Scientist: The target is adenine phosphoribosyltransferase from Dichelobacter nodosus: MNMDWKNLIINIPDYPKAGINFKDITPLLANGAGFKAAIEEMAMICERQNAIPDVLACPEARGFIFAAALAHRLGIGFIPLRKPHKLPREVAHINYGLEYGEDCLEVHKQDIKKGMRIMMVDDVLATGGTMHACMNLLQSLGAEIIGAMFLLELTALKGREKLGTAAVYSLIQD

The starting design is a 74-residue minibinder: MSADEAAAMLKIIYKALAVLLGPAAGRRFADLVEDPAATEEEVERYFDELLERFGDDYRSDLREFRRMFRRARQ

Folding the sequences together gives this model.
Amino acid sequence: MNMDWKNLIINIPDYPKAGINFKDITPLLANGAGFKAAIEEMAMICERQNAIPDVLACPEARGFIFAAALAHRLGIGFIPLRKPHKLPREVAHINYGLEYGEDCLEVHKQDIKKGMRIMMVDDVLATGGTMHACMNLLQSLGAEIIGAMFLLELTALKGREKLGTAAVYSLIQD
Amino acid sequence: MSADEAAAMLKIIYKALAVLLGPAAGRRFADLVEDPAATEEEVERYFDELLERFGDDYRSDLREFRRMFRRARQ
Repeated sequence: MNMDWKNLIINIPDYPKAGINFKDITPLLANGAGFKAAIEEMAMICERQNAIPDVLACPEARGFIFAAALAHRLGIGFIPLRKPHKLPREVAHINYGLEYGEDCLEVHKQDIKKGMRIMMVDDVLATGGTMHACMNLLQSLGAEIIGAMFLLELTALKGREKLGTAAVYSLIQD
Repeated sequence: MSADEAAAMLKIIYKALAVLLGPAAGRRFADLVEDPAATEEEVERYFDELLERFGDDYRSDLREFRRMFRRARQ
């Protein structure tokens, strides 16, 4: 059942510079059995934690690859959070950031129900700022954020600490 | 901060830039911070460039990386 899909990720030493071990995930994405196995591992985390969400949510854009595949595997949907003026129905929004040119994310207000259990998904956990904003927006609409799922965590950036939620799951820590 | 700690922090930044924005962005940051002739103002201008080009998706991360750079140089 679990193939060793992590072996499909190529470690390129000293790329792009000395001292960096760059992880190229594109061979994983290109391998159907490997990609399926990675998504299965995400699904098993949800199942083991007795934490099958009502829906997934993901900020645009790259994380949609994993959110869509996991949603399909679990038999649930996924709700995108997008930059302003991209979503056509009534939105709720959050402004975040520290200074001039603050970021904003939007979600369709109708898609979020009070008490809805949401698992967040993205491809990479870096500093956690965008994911933190997404969680705050969904919680303000009454959703319960039951966790956040990532393929890759850049642990030195301590994004996990920024999220301060009940559970952060990452398949690869780098 | 010791020189070793500063160097480690700068590597964290350019590894993260490579992962998020692509290898070229990581390489350019690394080249810039490793060049003894490069100034802190040149690195700050590079962060301004990155925020202009990638801020729609990565502003929060880029601002944190800039703060980390400033700490590494103190």

Where do they meet?

Colleague: Binder helices 1 and 2 lie against the target's Y15–F22 loop, with helix 1 also reaching target V124, L154 and L157. Helix 3 meets target K83, Y100, D103 and T127. All structures here are modeled, so every binding effect is a prediction, not a measurement. Each variant is compared with the parent, the best design so far.

Scientist: What do K15->T in helix 1 and D31->E in helix 2 do?

Colleague: The predicted effect is negative. Binder K15 forms a salt bridge with target D174, and binder D31 with target K17. Both bridges disappear, so neither substitution can take the blame alone.

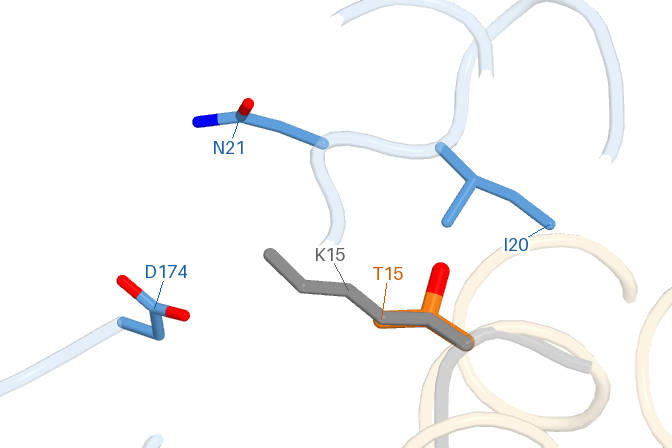
K15->T near target I20, N21 and D174, with the old side chain gray, the new one orange and target residues blue. These views use one predicted model apiece and draw its polar contacts as dashes; the text counts only contacts that most of the models share.

Scientist: And D31->W alone?

Colleague: It is inferior by the score. Tryptophan gives up the bridge to target K17 and finds no lasting contact, suggesting that bulk cannot replace the charge pair.

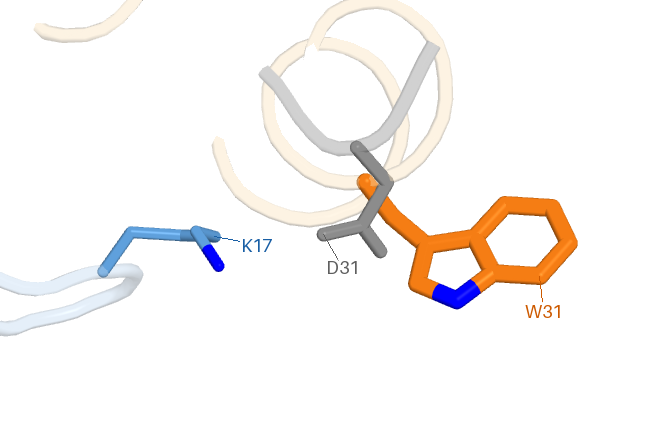
D31->W with target K17.

Scientist: What about A7->E and I12->P in helix 1?

Colleague: This variant is superior by the score and becomes the parent. Position 7 stays off the interface, while proline keeps isoleucine's contact with target A156 but loses target L157. Binder K11 gains a hydrogen bond to the backbone of target A18, and binder V19 meets target F22. The helix may settle differently, though the two substitutions cannot be separated.

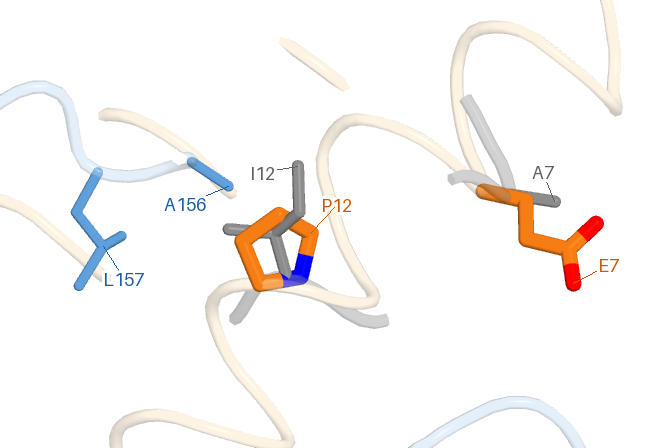
I12->P and A7->E with target A156 and L157.

Scientist: Y14->V in helix 1, with R59->M in helix 3?

Colleague: The predicted effect is neutral, so the parent stays. Valine still touches target I20, and methionine rests against target D103 without arginine's salt bridge or its proximity to the positive target K83. Losses and gains may cancel.

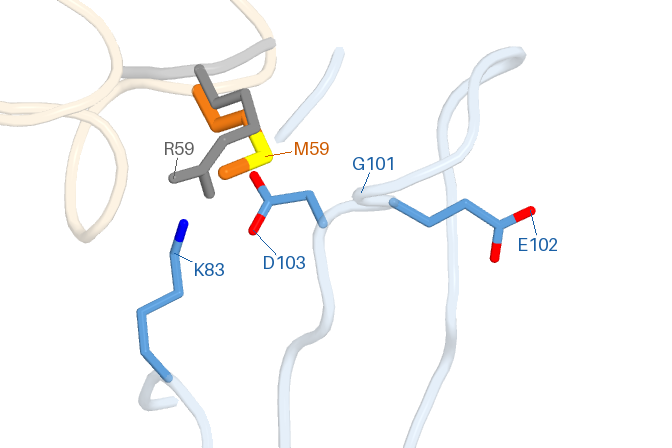
R59->M with target K83, E102 and D103.

Scientist: How do E34->D in helix 2 and R63->Q in helix 3 fare?

Colleague: They are about level by the score and are not kept. The shorter acid still pairs with target K17. Position 63 moves its hydrogen bond from the backbone of target G101 to target E102, while binder R59 loses its bridge to target D103.

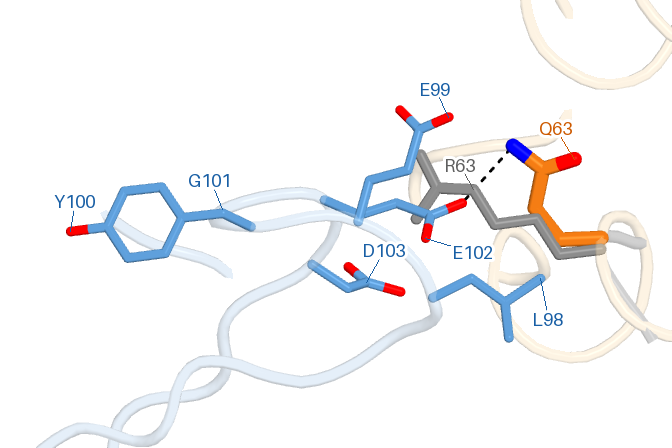
R63->Q beside the target stretch from L98 to D103.

Scientist: Suppose R63->Q comes with K15->E instead?

Colleague: That pair is inferior by the score. Glutamine behaves as before, but position 15 now faces target D174 with a like charge in place of a salt bridge. The charge reversal is the likelier cause.

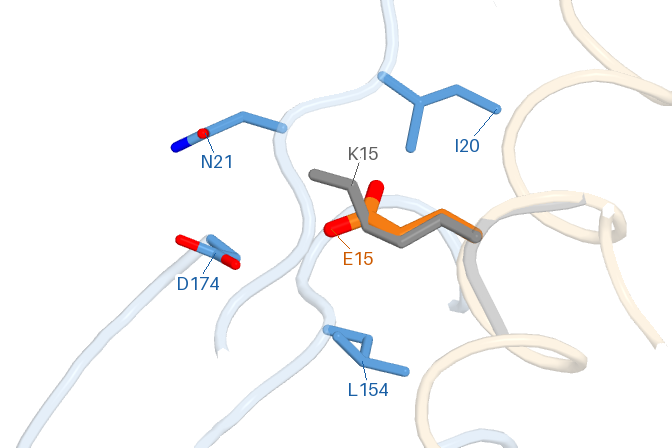
K15->E with target I20, L154 and D174.

Scientist: What about Y14->H with D31->E?

Colleague: The predicted effect is negative. Histidine touches target P16 and K17 as well as I20, but glutamate again fails to bridge to target K17. Side-chain length seems to matter at position 31, although binder K11, K15 and V19 also lose contacts.

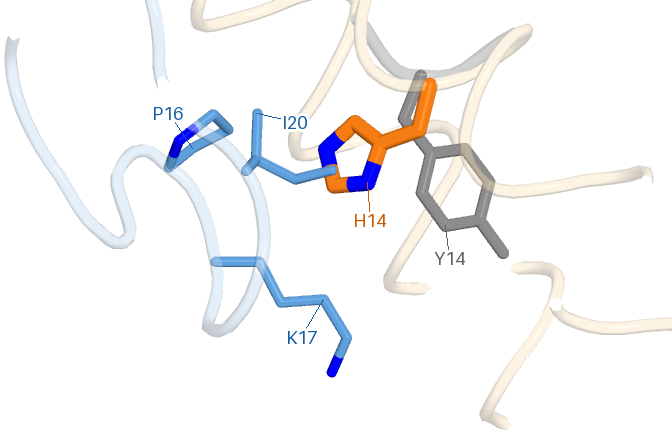
Y14->H with target P16, K17 and I20.

Scientist: And R53->E in helix 3?

Colleague: Its predicted effect is positive, and it is carried forward. Neither residue makes sustained contact with the target. Binder R59 newly touches target E102, but the contacts do not really explain the gain.

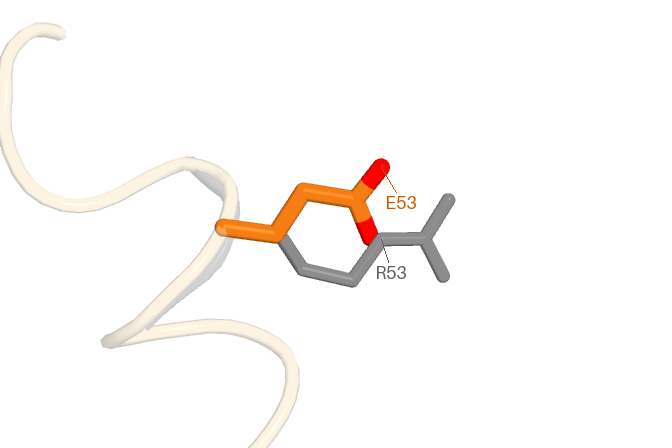
R53->E, with no target residue close enough to draw.

Scientist: What happens with A16->L in helix 1 and A30->E in helix 2?

Colleague: The variant is far inferior by the score. In the parent, A16 grazes target L154 and L157, and A30 lies against target K17. The variant cannot be placed reliably, so its contacts are unknown. Leucine may overcrowd a tight space.

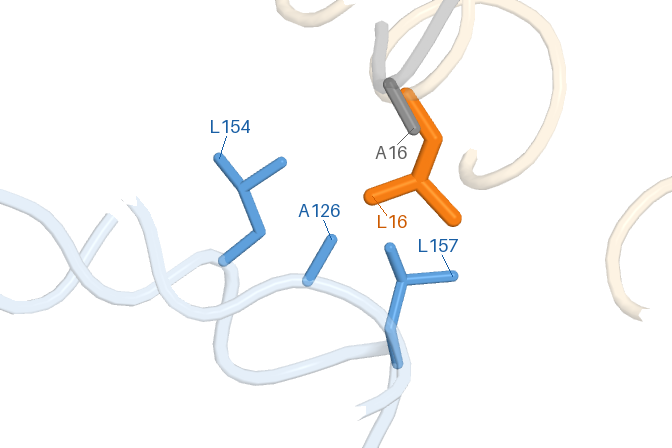
A16->L laid onto the parent's pose, with target A126, L154 and L157.

Scientist: And A18->F with L20->F, both in helix 1?

Colleague: The predicted effect is strongly negative, again with no trustworthy binding arrangement. Binder A18 normally fits against target P16 and F22, and binder L20 against target A126. One or both rings are probably too large.

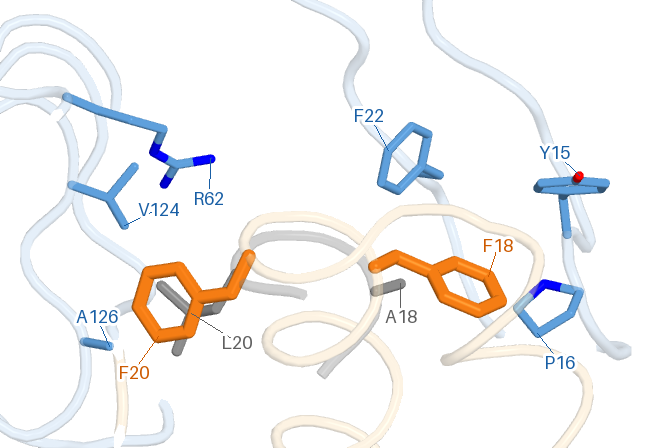
A18->F and L20->F with target P16, F22, V124 and A126.

Scientist: How about G26->M in helix 2 with R59->N?

Colleague: By the score, it is inferior. Methionine reaches target P16, K17 and I20, where glycine only brushes P16. Asparagine trades the salt bridge to target D103 for hydrogen bonds to target K83 and D103. Binder K11 and K15 lose their hydrogen bonds to the target loop's backbone, which may outweigh the added contacts.

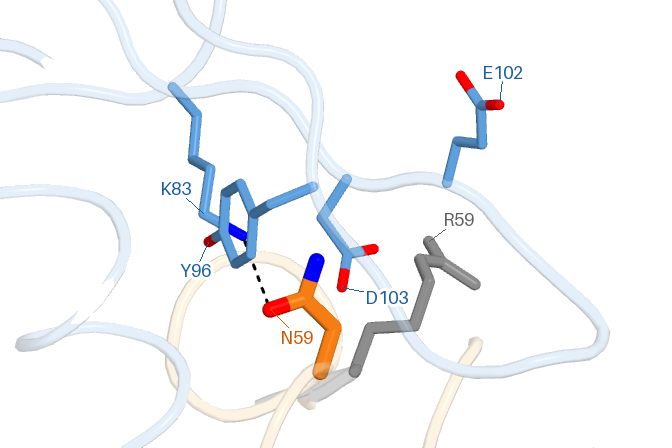
R59->N with target K83, Y96, E102 and D103.

Scientist: What does M68->F do in helix 3?

Colleague: It has a negative predicted effect. Both side chains lie against target L157, and the variant even gains polar contacts elsewhere, so the contacts leave this result unexplained.

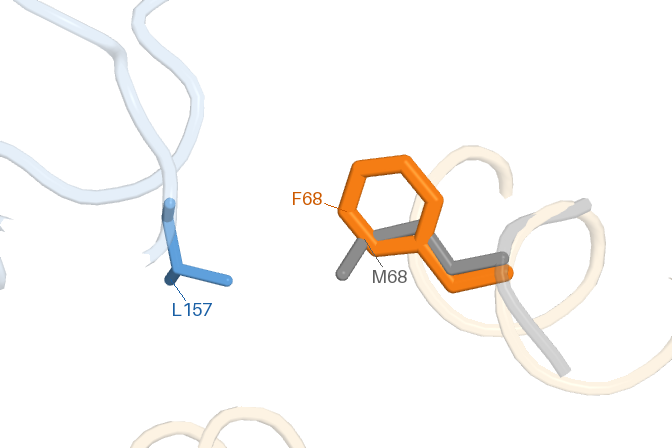
M68->F with target L157.

Scientist: L20->R, together with E64->R in helix 3?

Colleague: That is far inferior by the score. Position 20 leaves target A126 for V124 and brings a positive charge near target R62. Position 64 still touches target T127 and adds a hydrogen bond to the backbone of target L157. Repulsion at a largely nonpolar spot makes position 20 the stronger suspect.

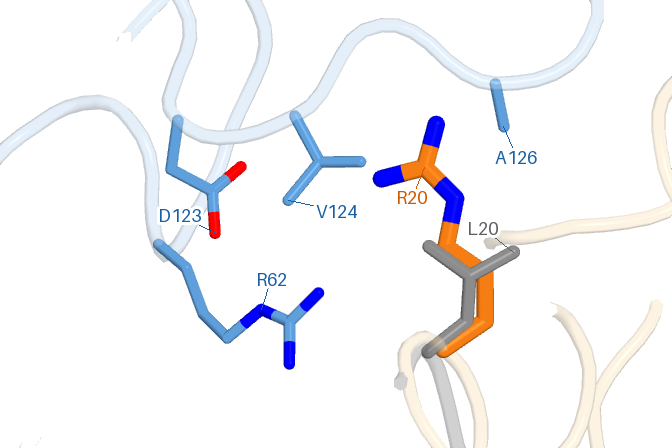
L20->R with target R62, V124 and A126.

Scientist: What about R27->K in helix 2 with R63->W?

Colleague: The predicted effect is positive, making this the new parent. Lysine keeps target P16 and adds target Y15, despite sitting near the positive target K17. Tryptophan exchanges a salt bridge with target E102 for contact with the aromatic target Y100. The backbone of binder P23 also gains a hydrogen bond to target Y15. Either substitution could be responsible.

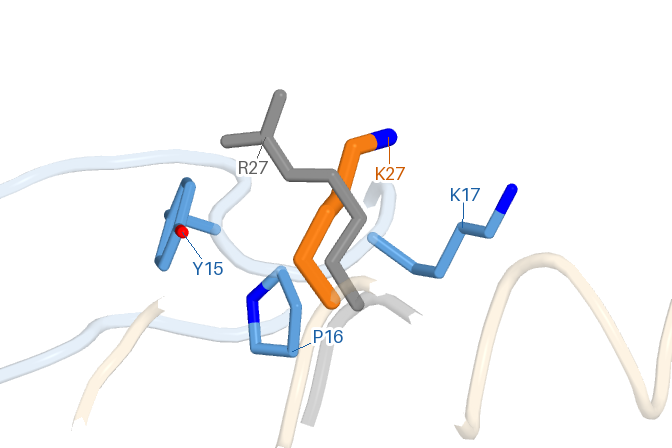
R27->K with target Y15, P16 and K17.

Scientist: And Y58->E in helix 3?

Colleague: It comes out inferior by the score. Glutamate forms a salt bridge with target R62, which tyrosine only skims, but binder L20 loses target A126. Perhaps the ring supports nearby packing that is worth more than the bridge.

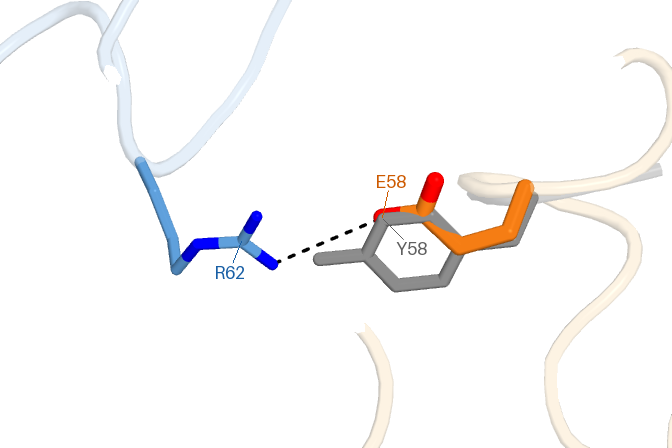
Y58->E with target R62.

Scientist: What does D31->N give?

Colleague: A negative predicted effect. Asparagine is similar in size and hydrogen-bonds to target K17, but cannot form the salt bridge. Together with the glutamate and tryptophan variants, this suggests that both charge and short reach matter.

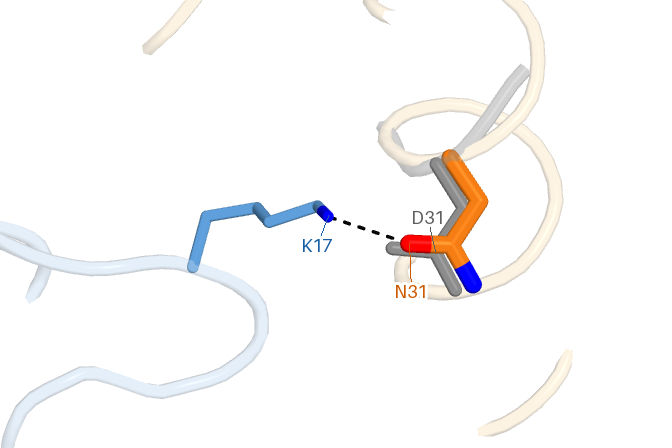
D31->N with target K17.

Scientist: And A16->T on its own?

Colleague: It is far inferior by the score. Threonine presses on target L154 and L157, which alanine hardly reaches. Meanwhile binder L20 loses target A126, binder K27 loses target Y15, and binder D61 loses its hydrogen bond to the backbone of target T127. Even modest bulk here may displace the binder, which also fits the leucine variant.

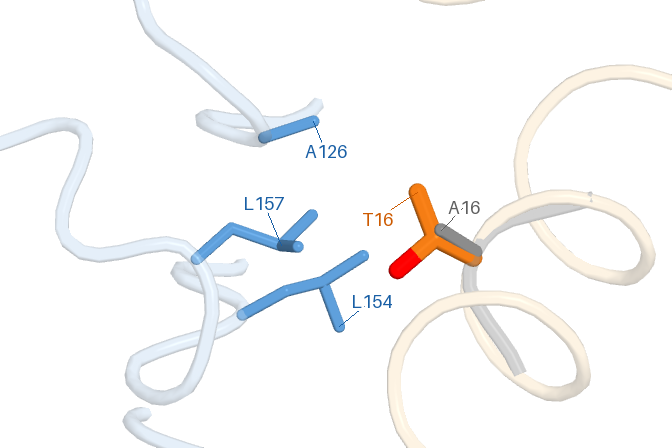
A16->T with target A126, L154 and L157.

Scientist: Which design is best overall?

Colleague: The one carrying A7->E, I12->P, R27->K, R53->E and R63->W: MSADEAEAMLKPIYKALAVLLGPAAGKRFADLVEDPAATEEEVERYFDELLEEFGDDYRSDLWEFRRMFRRARQ

It is far superior to the start by the score, and its interface is predicted with confidence.

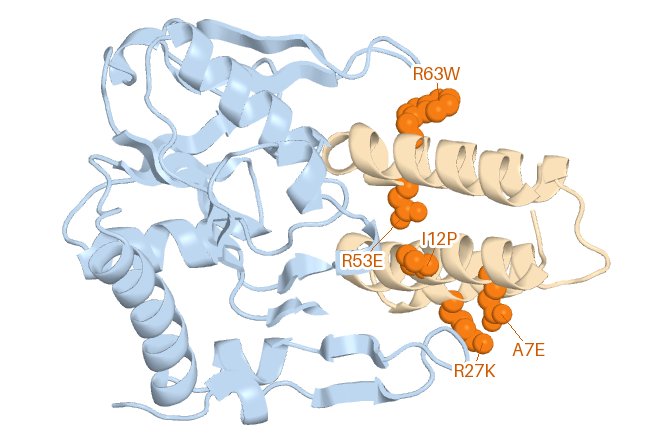
The final complex, with the target pale blue, the binder pale orange and side chains that differ from the start as orange spheres.

Scientist: So what does this target want from a binder?

Colleague: The predictions favor a snug, nonpolar face on helix 1: alanines at binder positions 16 and 18, with V19 and L20 covering target F22, V124, A126 and L154. Around it, they favor lysine at 15 for target D174, and aspartate at 31 plus either acid at 34 for target K17. On helix 3, binder D61 hydrogen-bonds to target T127, while F65 and M68 cover target L157. Binder P12 with E7, and K27 with W63, are supported only as pairs, and E53 helps without direct contact.

The predictions argue against added bulk at 16, and probably at 18 or 20, against phenylalanine at 68 or glutamate at 58, and against like charges facing target R62 or D174. Extra contacts alone do not ensure better predicted binding, especially when established ones are lost.